Shaping a minibinder against a Bacillus DUF3892 protein

How can one small protein complement a surface that mixes oily side chains, polar amides and charges? That is the problem posed by this site on a DUF3892 domain-containing protein from Bacillus. Covering a nonpolar group is generally favorable, whereas a polar or charged group taken out of water needs a partner to make up for the loss.

The target sequence is: MEVEYLVGVQKNAFGEIMNFQTSSGRIISYRKAVQEIEDGLLSGYDLIPSHQSLPRIHAINMDNGLMNELPPF

The starting design, a 76-residue minibinder that meets the target with two helices, is: SLLRTTRRRLSFFQSIKLSLNRLVHRANRIEAKIPKKDRRGQRRIFIIKIILTIAQEIVAAILDFYDDLARALEAQ

Predicted starting complex, target first:
């Protein structure tokens, strides 16, 4: 199974990240991306605990690590 | 085949996702032009944004389902 990375984001009408595009072109939900990070299928990310039901995804090798700065699709 | 059908459904819902994204951008542009004191206009655009978010959530769940199915079929 190939290890991938996230290349794009899509936000909802309120500016919240809803989906990611992967390096293979898959479009997956935020929840699915968290699961794939936990499963080792997505490389280069930390999961930071938050007050919400899902952890925050943080890119390890970026200055601020914010997923919001990925290109929109 | 089942794999071919699954990939076709994936492509279809991906295109729906892109169309919804364009509608979200249009809704945000419309919102920016509504005066803050126009309470009826502000309420109407807020409701539209909620409906778009629900539609986006439904399509996202459908995409996750078919992505999982395609990957499972590819692993056989």
């Amino acid at each position: 199974m190939e290890v991938e990375y996230l290349v794009g984001v899509q936000k909802n009408a309120f500016g919240e990240i809803m989906n990611f595009q992967t390096s293979s072109g898959r479009i997956i939900s935020y929840r699915k991306a968290v699961q794939e990070i936990e499963d080792g299928l997505l490389s280069g990310y930390d999961l930071i605990p938050s007050h919400q039901s899902l952890p925050r995804i943080h890119a390890i090798n970026m200055d601020n690590g914010l997923m919001n700065e990925l290109p929109p699709f | 085949s089942l794999l071919r059908t699954t990939r076709r459904r994936l492509s279809f819902f991906q295109s729906i996702k892109l169309s919804l994204n364009r509608l979200v951008h249009r809704a945000n542009r419309i919102e920016a032009k509504i005066p803050k004191k126009d309470r009826r206009g502000q309420r109407r655009i807020f409701i539209i944004k909620i409906i778009l978010t629900i539609a986006q959530e439904i399509v996202a769940a459908i995409l996750d389902f078919y992505d999982d199915l395609a990957r499972a079929l590819e692993a056989q």

All structures and binding changes here are computed, reflecting a model's assessment of each variant's interface, and none is measured. Each trial makes replacements in the current lead, the best design up to that point. Replacements are always in the binder, and target residues are identified as such.

1. Do D68->V and R71->K make the binder bind the target better? No, it is predicted to bind far worse. In the starting design, these helix 2 positions supply a salt bridge from D68 to target K32 and packing between R71 and target R26. The variant cannot be placed reliably on the target, so there are no new contacts to show which replacement does the harm. Neither is kept.

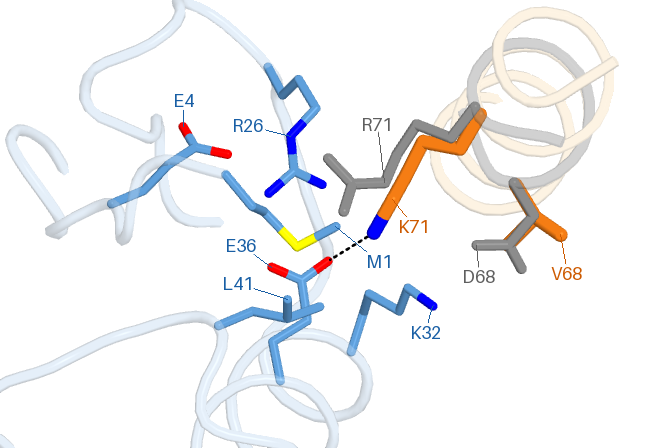
R71->K and D68->V, with old side chains in gray, new ones in orange, and target residues including R26, K32 and E36 in blue. Here and below, any dashes link polar atoms that lie close in one sampled model; the discussion ignores those that don't recur across predictions.

2. How is binding affected by Q14->N and E57->D? Very negatively, the model predicts. Both replacements shorten a side chain by one carbon. D57 gains packing against target M18, but N14, on helix 1, hardly reaches target I27, where Q14 rested. Binder L18, N21 and L63 also lose contacts. Reach at position 14 may matter, though the pair cannot be separated, and the starting design stays.

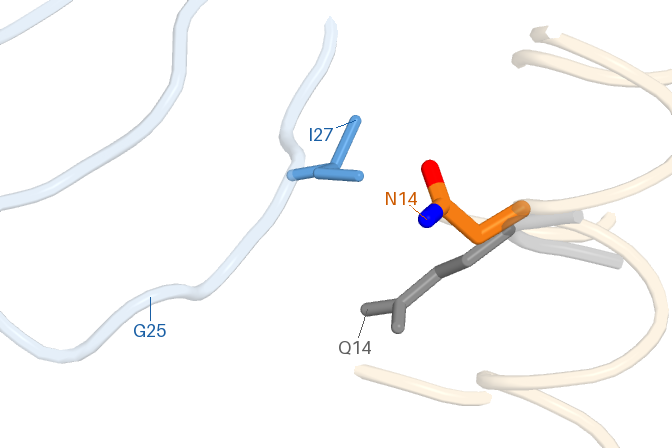
Q14->N beside target G25 and I27.

3. Would Q14->E and L18->N strengthen the binder's grip? Yes, the predicted grip is stronger. Glutamate matches glutamine in length and still lies against target I27. N18 gives up leucine's packing on target F73 and only grazes target Q10. Nearby, binder K17 leaves target N19 for I27, while binder Q56 gains a hydrogen bond to the backbone of target A13. The benefit may lie in this rearrangement, and both replacements enter the current lead.

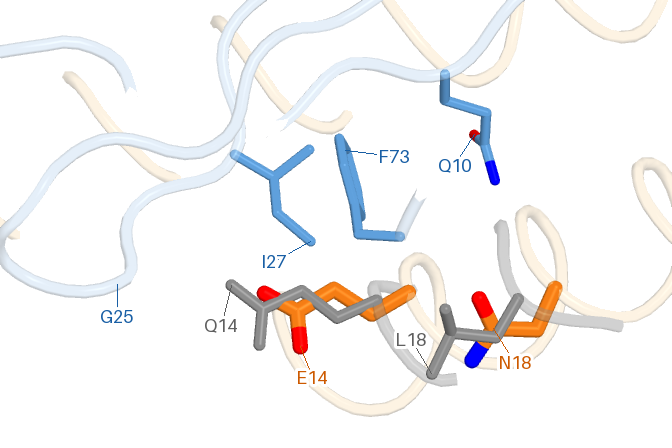
Q14->E and L18->N with target Q10, I27 and F73.

4. Do K17->R, Q56->D, D64->E and D68->N leave binding unchanged? No, predicted binding goes down sharply. The binder shifts: R17 pairs with target E16, while D56 sits near that same negative charge. E64 lies against target S53, without aspartate's hydrogen bonds to target S29, and N68 has no lasting partner. Even modest chemical changes can together upset a pose, and all four are dropped.

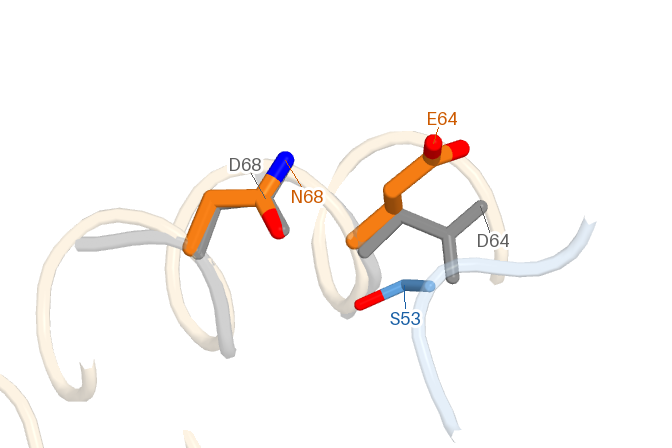
D64->E and D68->N with target S53, the old binder overlaid on the new pose.

5. Does the variant with E57->M, A60->Y, D64->Y and D67->W retain less affinity than the current lead? Yes, it is predicted to retain far less. The binder moves, bringing M57 against target M18, Y60 against target Q10 and F73, Y64 against target I27, and W67 to the backbone of target G25. These contacts apparently cannot replace the aspartates' bonds to target R26, S29 and K32, and the variant is set aside.

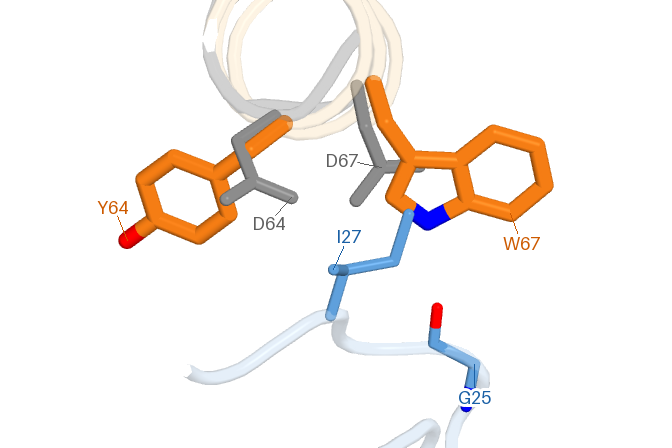
D67->W and D64->Y with target G25 and I27, the old binder overlaid on the new pose.

6. Do V24->S, F46->Y, K49->F and T53->V make the binder bind better? No, modelled binding is far worse. The original four side chains, drawn from both helices, cradle the target loop of N12, A13 and F14. Reshaping them together may spoil that fit, but the variant's position is too uncertain to reveal a cause. The current lead stands.

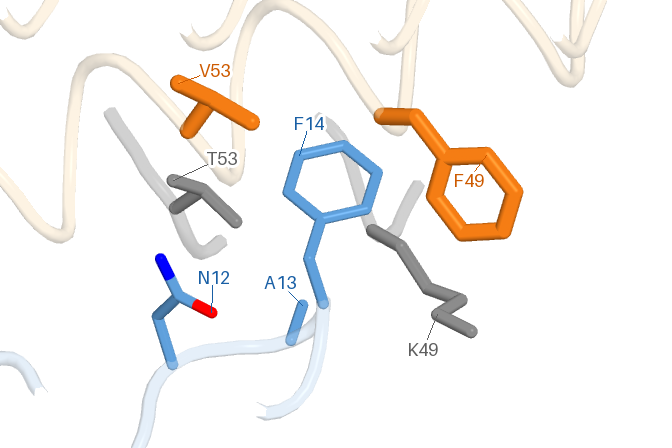
T53->V and K49->F by target N12, A13 and F14.

7. How is binding affected by K17->L, N28->Q, A32->K and F46->R? Positively, according to the prediction. L17 keeps the packing on target Q10 without lysine's charge, and the longer Q28 reaches the backbone of target A13 with a hydrogen bond. K32 of the binder finds no stable partner, and R46 largely lets go of target F14. The new bond is a plausible contributor, though no replacement is tested alone. All four are carried forward.

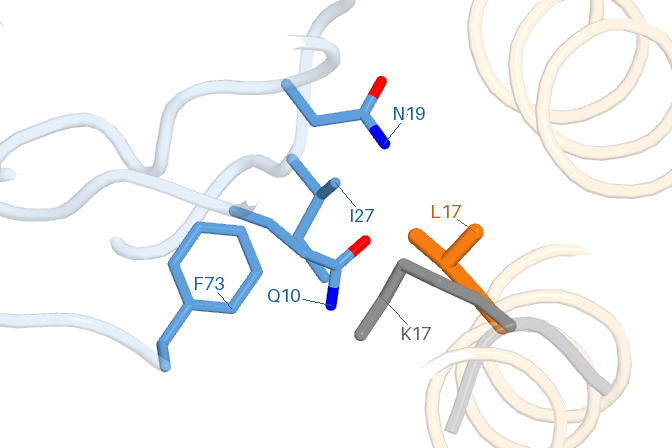
K17->L among target Q10, N19, I27 and F73.

8. Would L17->S and V24->N strengthen the grip? No, they are predicted to weaken it. S17 forms hydrogen bonds to target Q10 and N19, and N24 to the target backbone from K11 to A13, while binder Q28 loses its bond. New hydrogen bonds must repay the cost of shedding water, and here they may be worth less than the nonpolar packing of leucine and valine, which both stay.

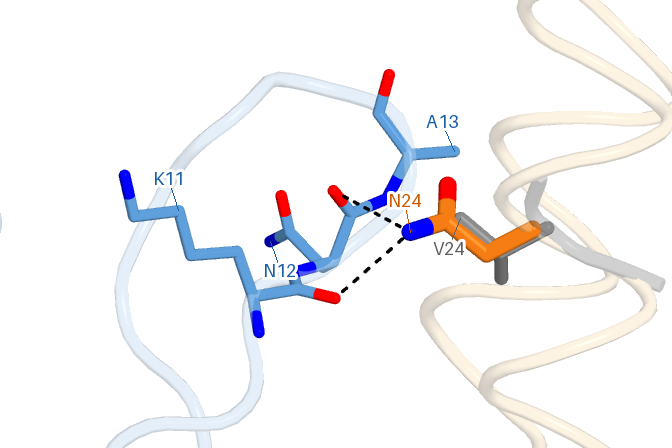
V24->N alongside target K11, N12 and A13.

9. Do A60->L and D68->G leave binding unchanged? Yes, essentially unchanged in the model. L60 fills space against target M18 and N19, while G68 forfeits the salt bridge to target K32. Either both effects are small or they cancel; in this setting, the bridge appears dispensable. Neither replacement is adopted.

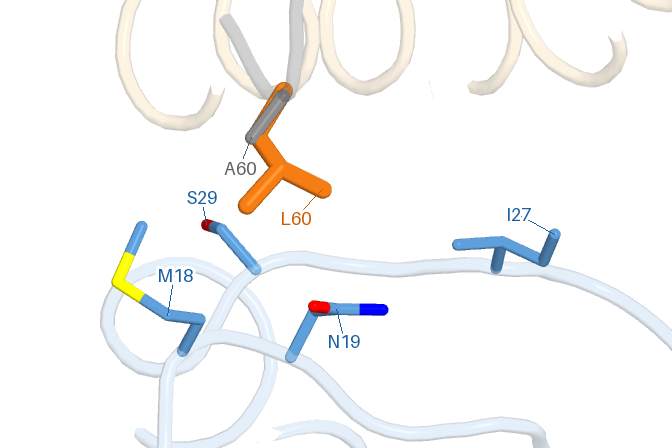
A60->L facing target M18, N19, I27 and S29.

10. Does the variant with L17->I and N21->Q retain less affinity than the current lead? No, it is predicted to hold more. Position 17 moves its packing from target Q10 to I27, a natural nonpolar partner for isoleucine. The longer Q21 stays against target Q10 and adds a hydrogen bond to the backbone of target K11. Binder N18 now bonds to target Q10 too, suggesting that helix 1 fits better overall. Both replacements join the current lead.

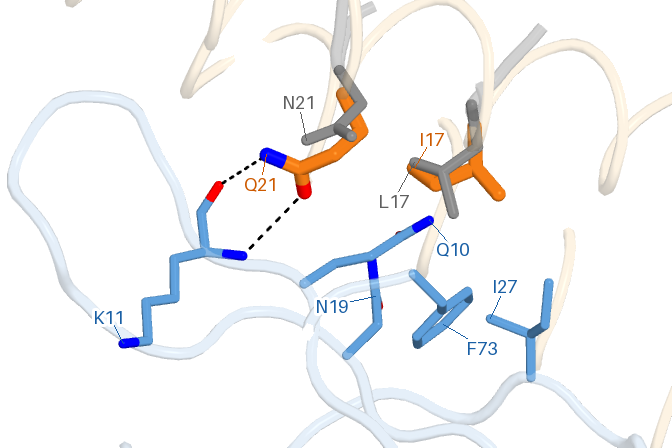
N21->Q and L17->I with target Q10, K11 and I27.

11. Do A60->G and R71->W make the binder bind better? No, computed binding stays about the same. Alanine and glycine both merely brush target N19. W71 settles against target M1, whereas arginine had a salt bridge to target E36 but also sat near the positive target R26. Losing an attraction and a repulsion together may even out. The current lead is retained.

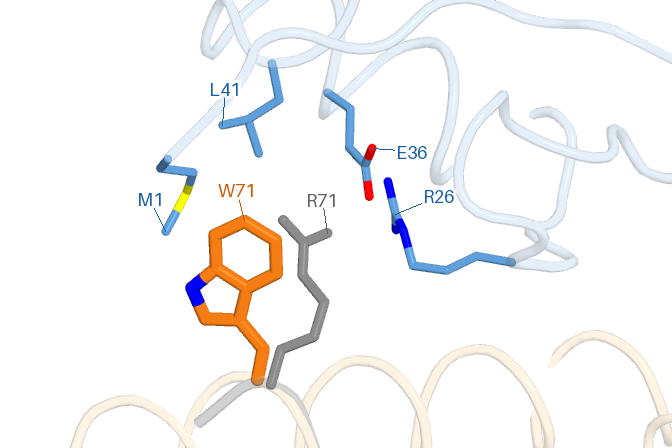
R71->W near target M1, R26 and E36.

12. How is binding affected by E14->G, I50->W, A60->H and D68->E? Negatively, and by a large predicted margin. G14 has no side chain to lay against target I27, and E68 touches target K32 without the salt bridge. W50 still meets target F14, and H60 adds a hydrogen bond to target N19. Glycine may loosen helix 1, or histidine may crowd the interface, but the causes are entangled. None is kept.

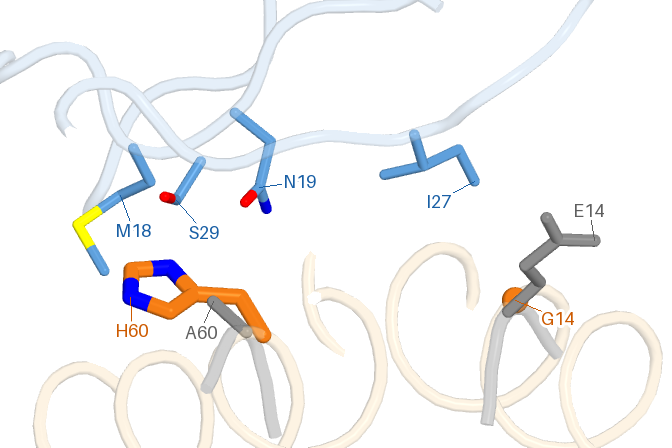
A60->H and E14->G with target M18, N19, I27 and S29.

13. Would D64->R and R71->V strengthen the grip? No, the modelled grip is much weaker. D64 makes hydrogen bonds to the side chain and backbone of target S29, plus a salt bridge to target R31. Arginine loses these and puts positive charge beside target R31 and K32, while V71 falls out of contact. Charge reversal is the likely problem, though it is not isolated, and the pair is rejected.

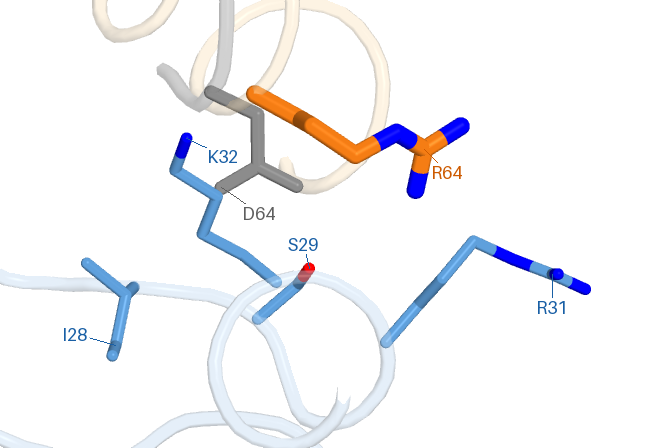
D64->R next to target S29, R31 and K32.

14. Do E57->I and D68->N leave binding unchanged? Yes, the prediction is about the same. I57 makes less contact with target M18 than glutamate did, and N68 trades the salt bridge with target K32 for a hydrogen bond. This again suggests that position 68 can manage without a charge. With nothing gained, the current lead stays.

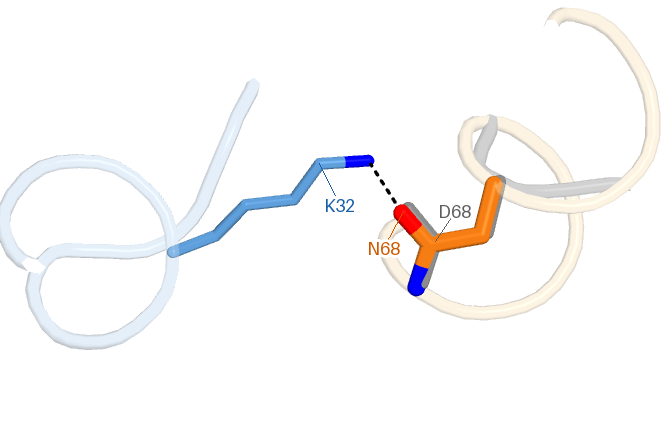
D68->N beside target K32.

15. Does the variant with D64->Y and D67->W retain less affinity than the current lead? Yes, it is expected to retain less. Y64 lies against target I28 and K32 and bonds to target E36, while W67 rests on target R26. Gone are the hydrogen bonds to target S29 and both aspartates' salt bridges. This positive patch seems better served by small acids than by large rings, and the aspartates remain.

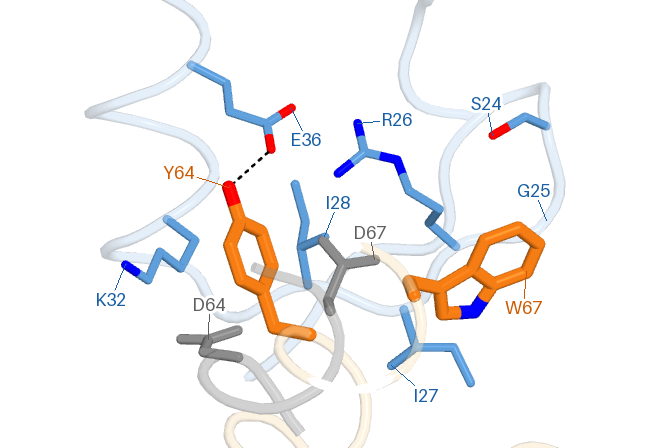
D64->Y and D67->W with target R26, I28, K32 and E36.

16. Do D64->T and D68->W make the binder bind better? No, predicted binding is worse. T64 touches target K32 but reproduces neither the bonds to target S29 nor the bridge to target R31. W68 finds no consistent partner, and binder D67 also loses its bridge to target K32. A hydroxyl seems a poor substitute for the carboxylate, although tryptophan may share the blame. Both are discarded.

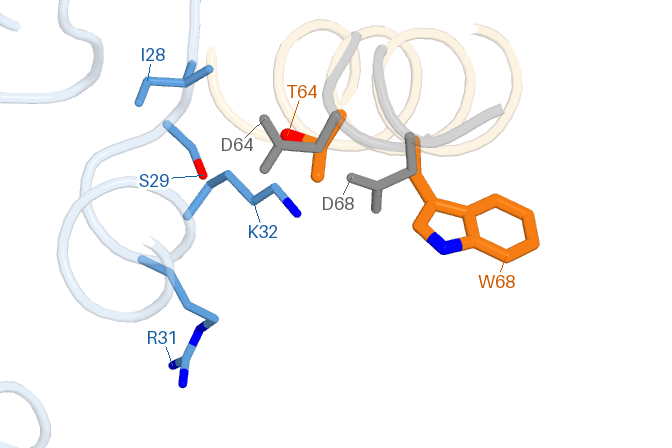
D64->T and D68->W near target S29, R31 and K32.

17. How is binding affected by I17->L, Q21->E, Q56->F and D64->N? Very negatively in the model. In the current lead, I17 meets target I27, both glutamines bond to the backbone of target K11, and D64 pairs with target R31. Removing two side-chain hydrogen bond donors and that charge could undermine both helices' contacts, but no dependable pose emerges to confirm it. The current lead holds.

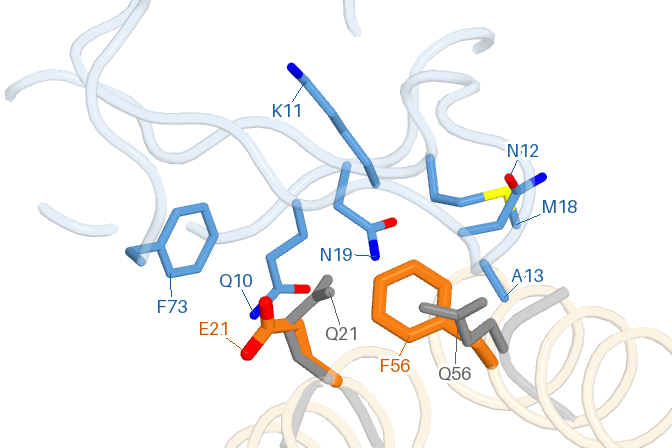
Q56->F and Q21->E with target Q10, K11, N12 and M18, the variant overlaid on the earlier design's pose.

18. Would K49->M and I50->K strengthen the grip? No, predicted binding stays roughly where it was. M49 covers target A13 and F14 as lysine did, and K50 takes over isoleucine's contact with target F14. Lysine's long hydrocarbon stem can act as a nonpolar surface, which probably explains the tolerance. Neither replacement is carried forward.

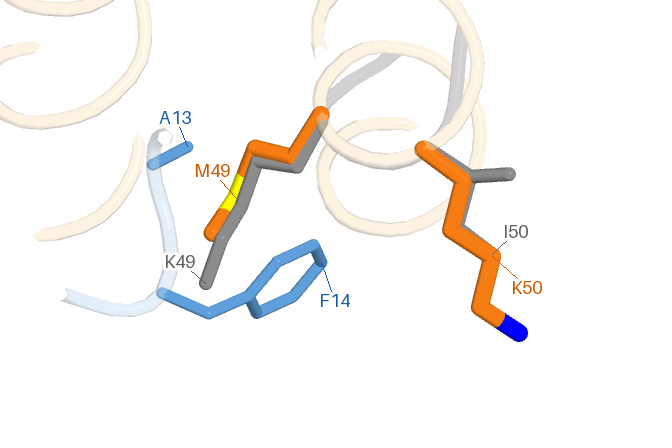
K49->M and I50->K against target A13 and F14.

19. Do N18->D and K49->V leave binding unchanged? No, computed binding goes down. V49 still meets target A13 and F14, but D18 loses asparagine's hydrogen bond to target Q10. Binder I17, V24 and Q28 each lose packing too, suggesting that helix 1 sits less snugly, though either replacement could be responsible. Both are left out.

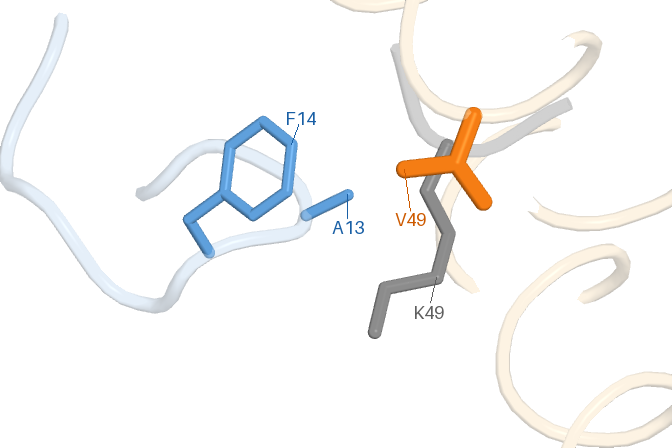
K49->V by target A13 and F14.

The best design overall is the one from trial 10. It carries Q14->E, K17->I (by way of leucine), L18->N, N21->Q, N28->Q, A32->K and F46->R. Its interface is modelled with confidence, and it is predicted to bind far better than the starting design.

Its sequence is: SLLRTTRRRLSFFESIINSLQRLVHRAQRIEKKIPKKDRRGQRRIRIIKIILTIAQEIVAAILDFYDDLARALEAQ

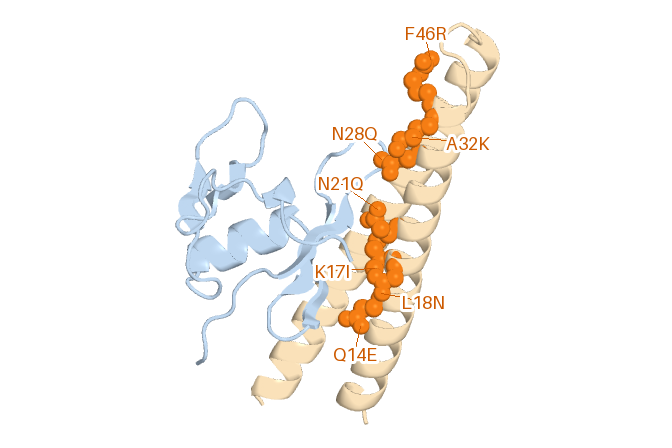
The whole final complex, with the target in pale blue, the binder in pale orange, and side chains that differ from the start as orange spheres.

So what does this target want from a binder? Because the replacements come in groups, preferences at single positions are inferences. On helix 1, the predictions favor nonpolar packing interleaved with well-placed amides. Binder E14 and I17 have the reach to cover target I27, and binder V24 fits against target N12 and A13. The amides of binder N18, Q21 and Q28 bond to target Q10 and to the backbone of target K11 and A13, respectively.

On helix 2, the predictions favor aspartates at 64 and 67, facing target S29 and the positive target residues R26, R31 and K32. Every variant that replaces binder D64 fares worse. Binder Q56 supplies an amide for the backbone of target K11, binder T53 rests on target N12, and positions 49 and 50 offer hydrocarbon surface to target F14, for which a lysine stem can serve. Positions 57, 60, 68 and 71 each tolerate some replacements.

The predictions argue against positive charge at 64, large rings in place of the aspartates at 64 and 67, a shorter side chain at 14, and trading the nonpolar residues at 17 and 24 for small polar ones, even when those add hydrogen bonds.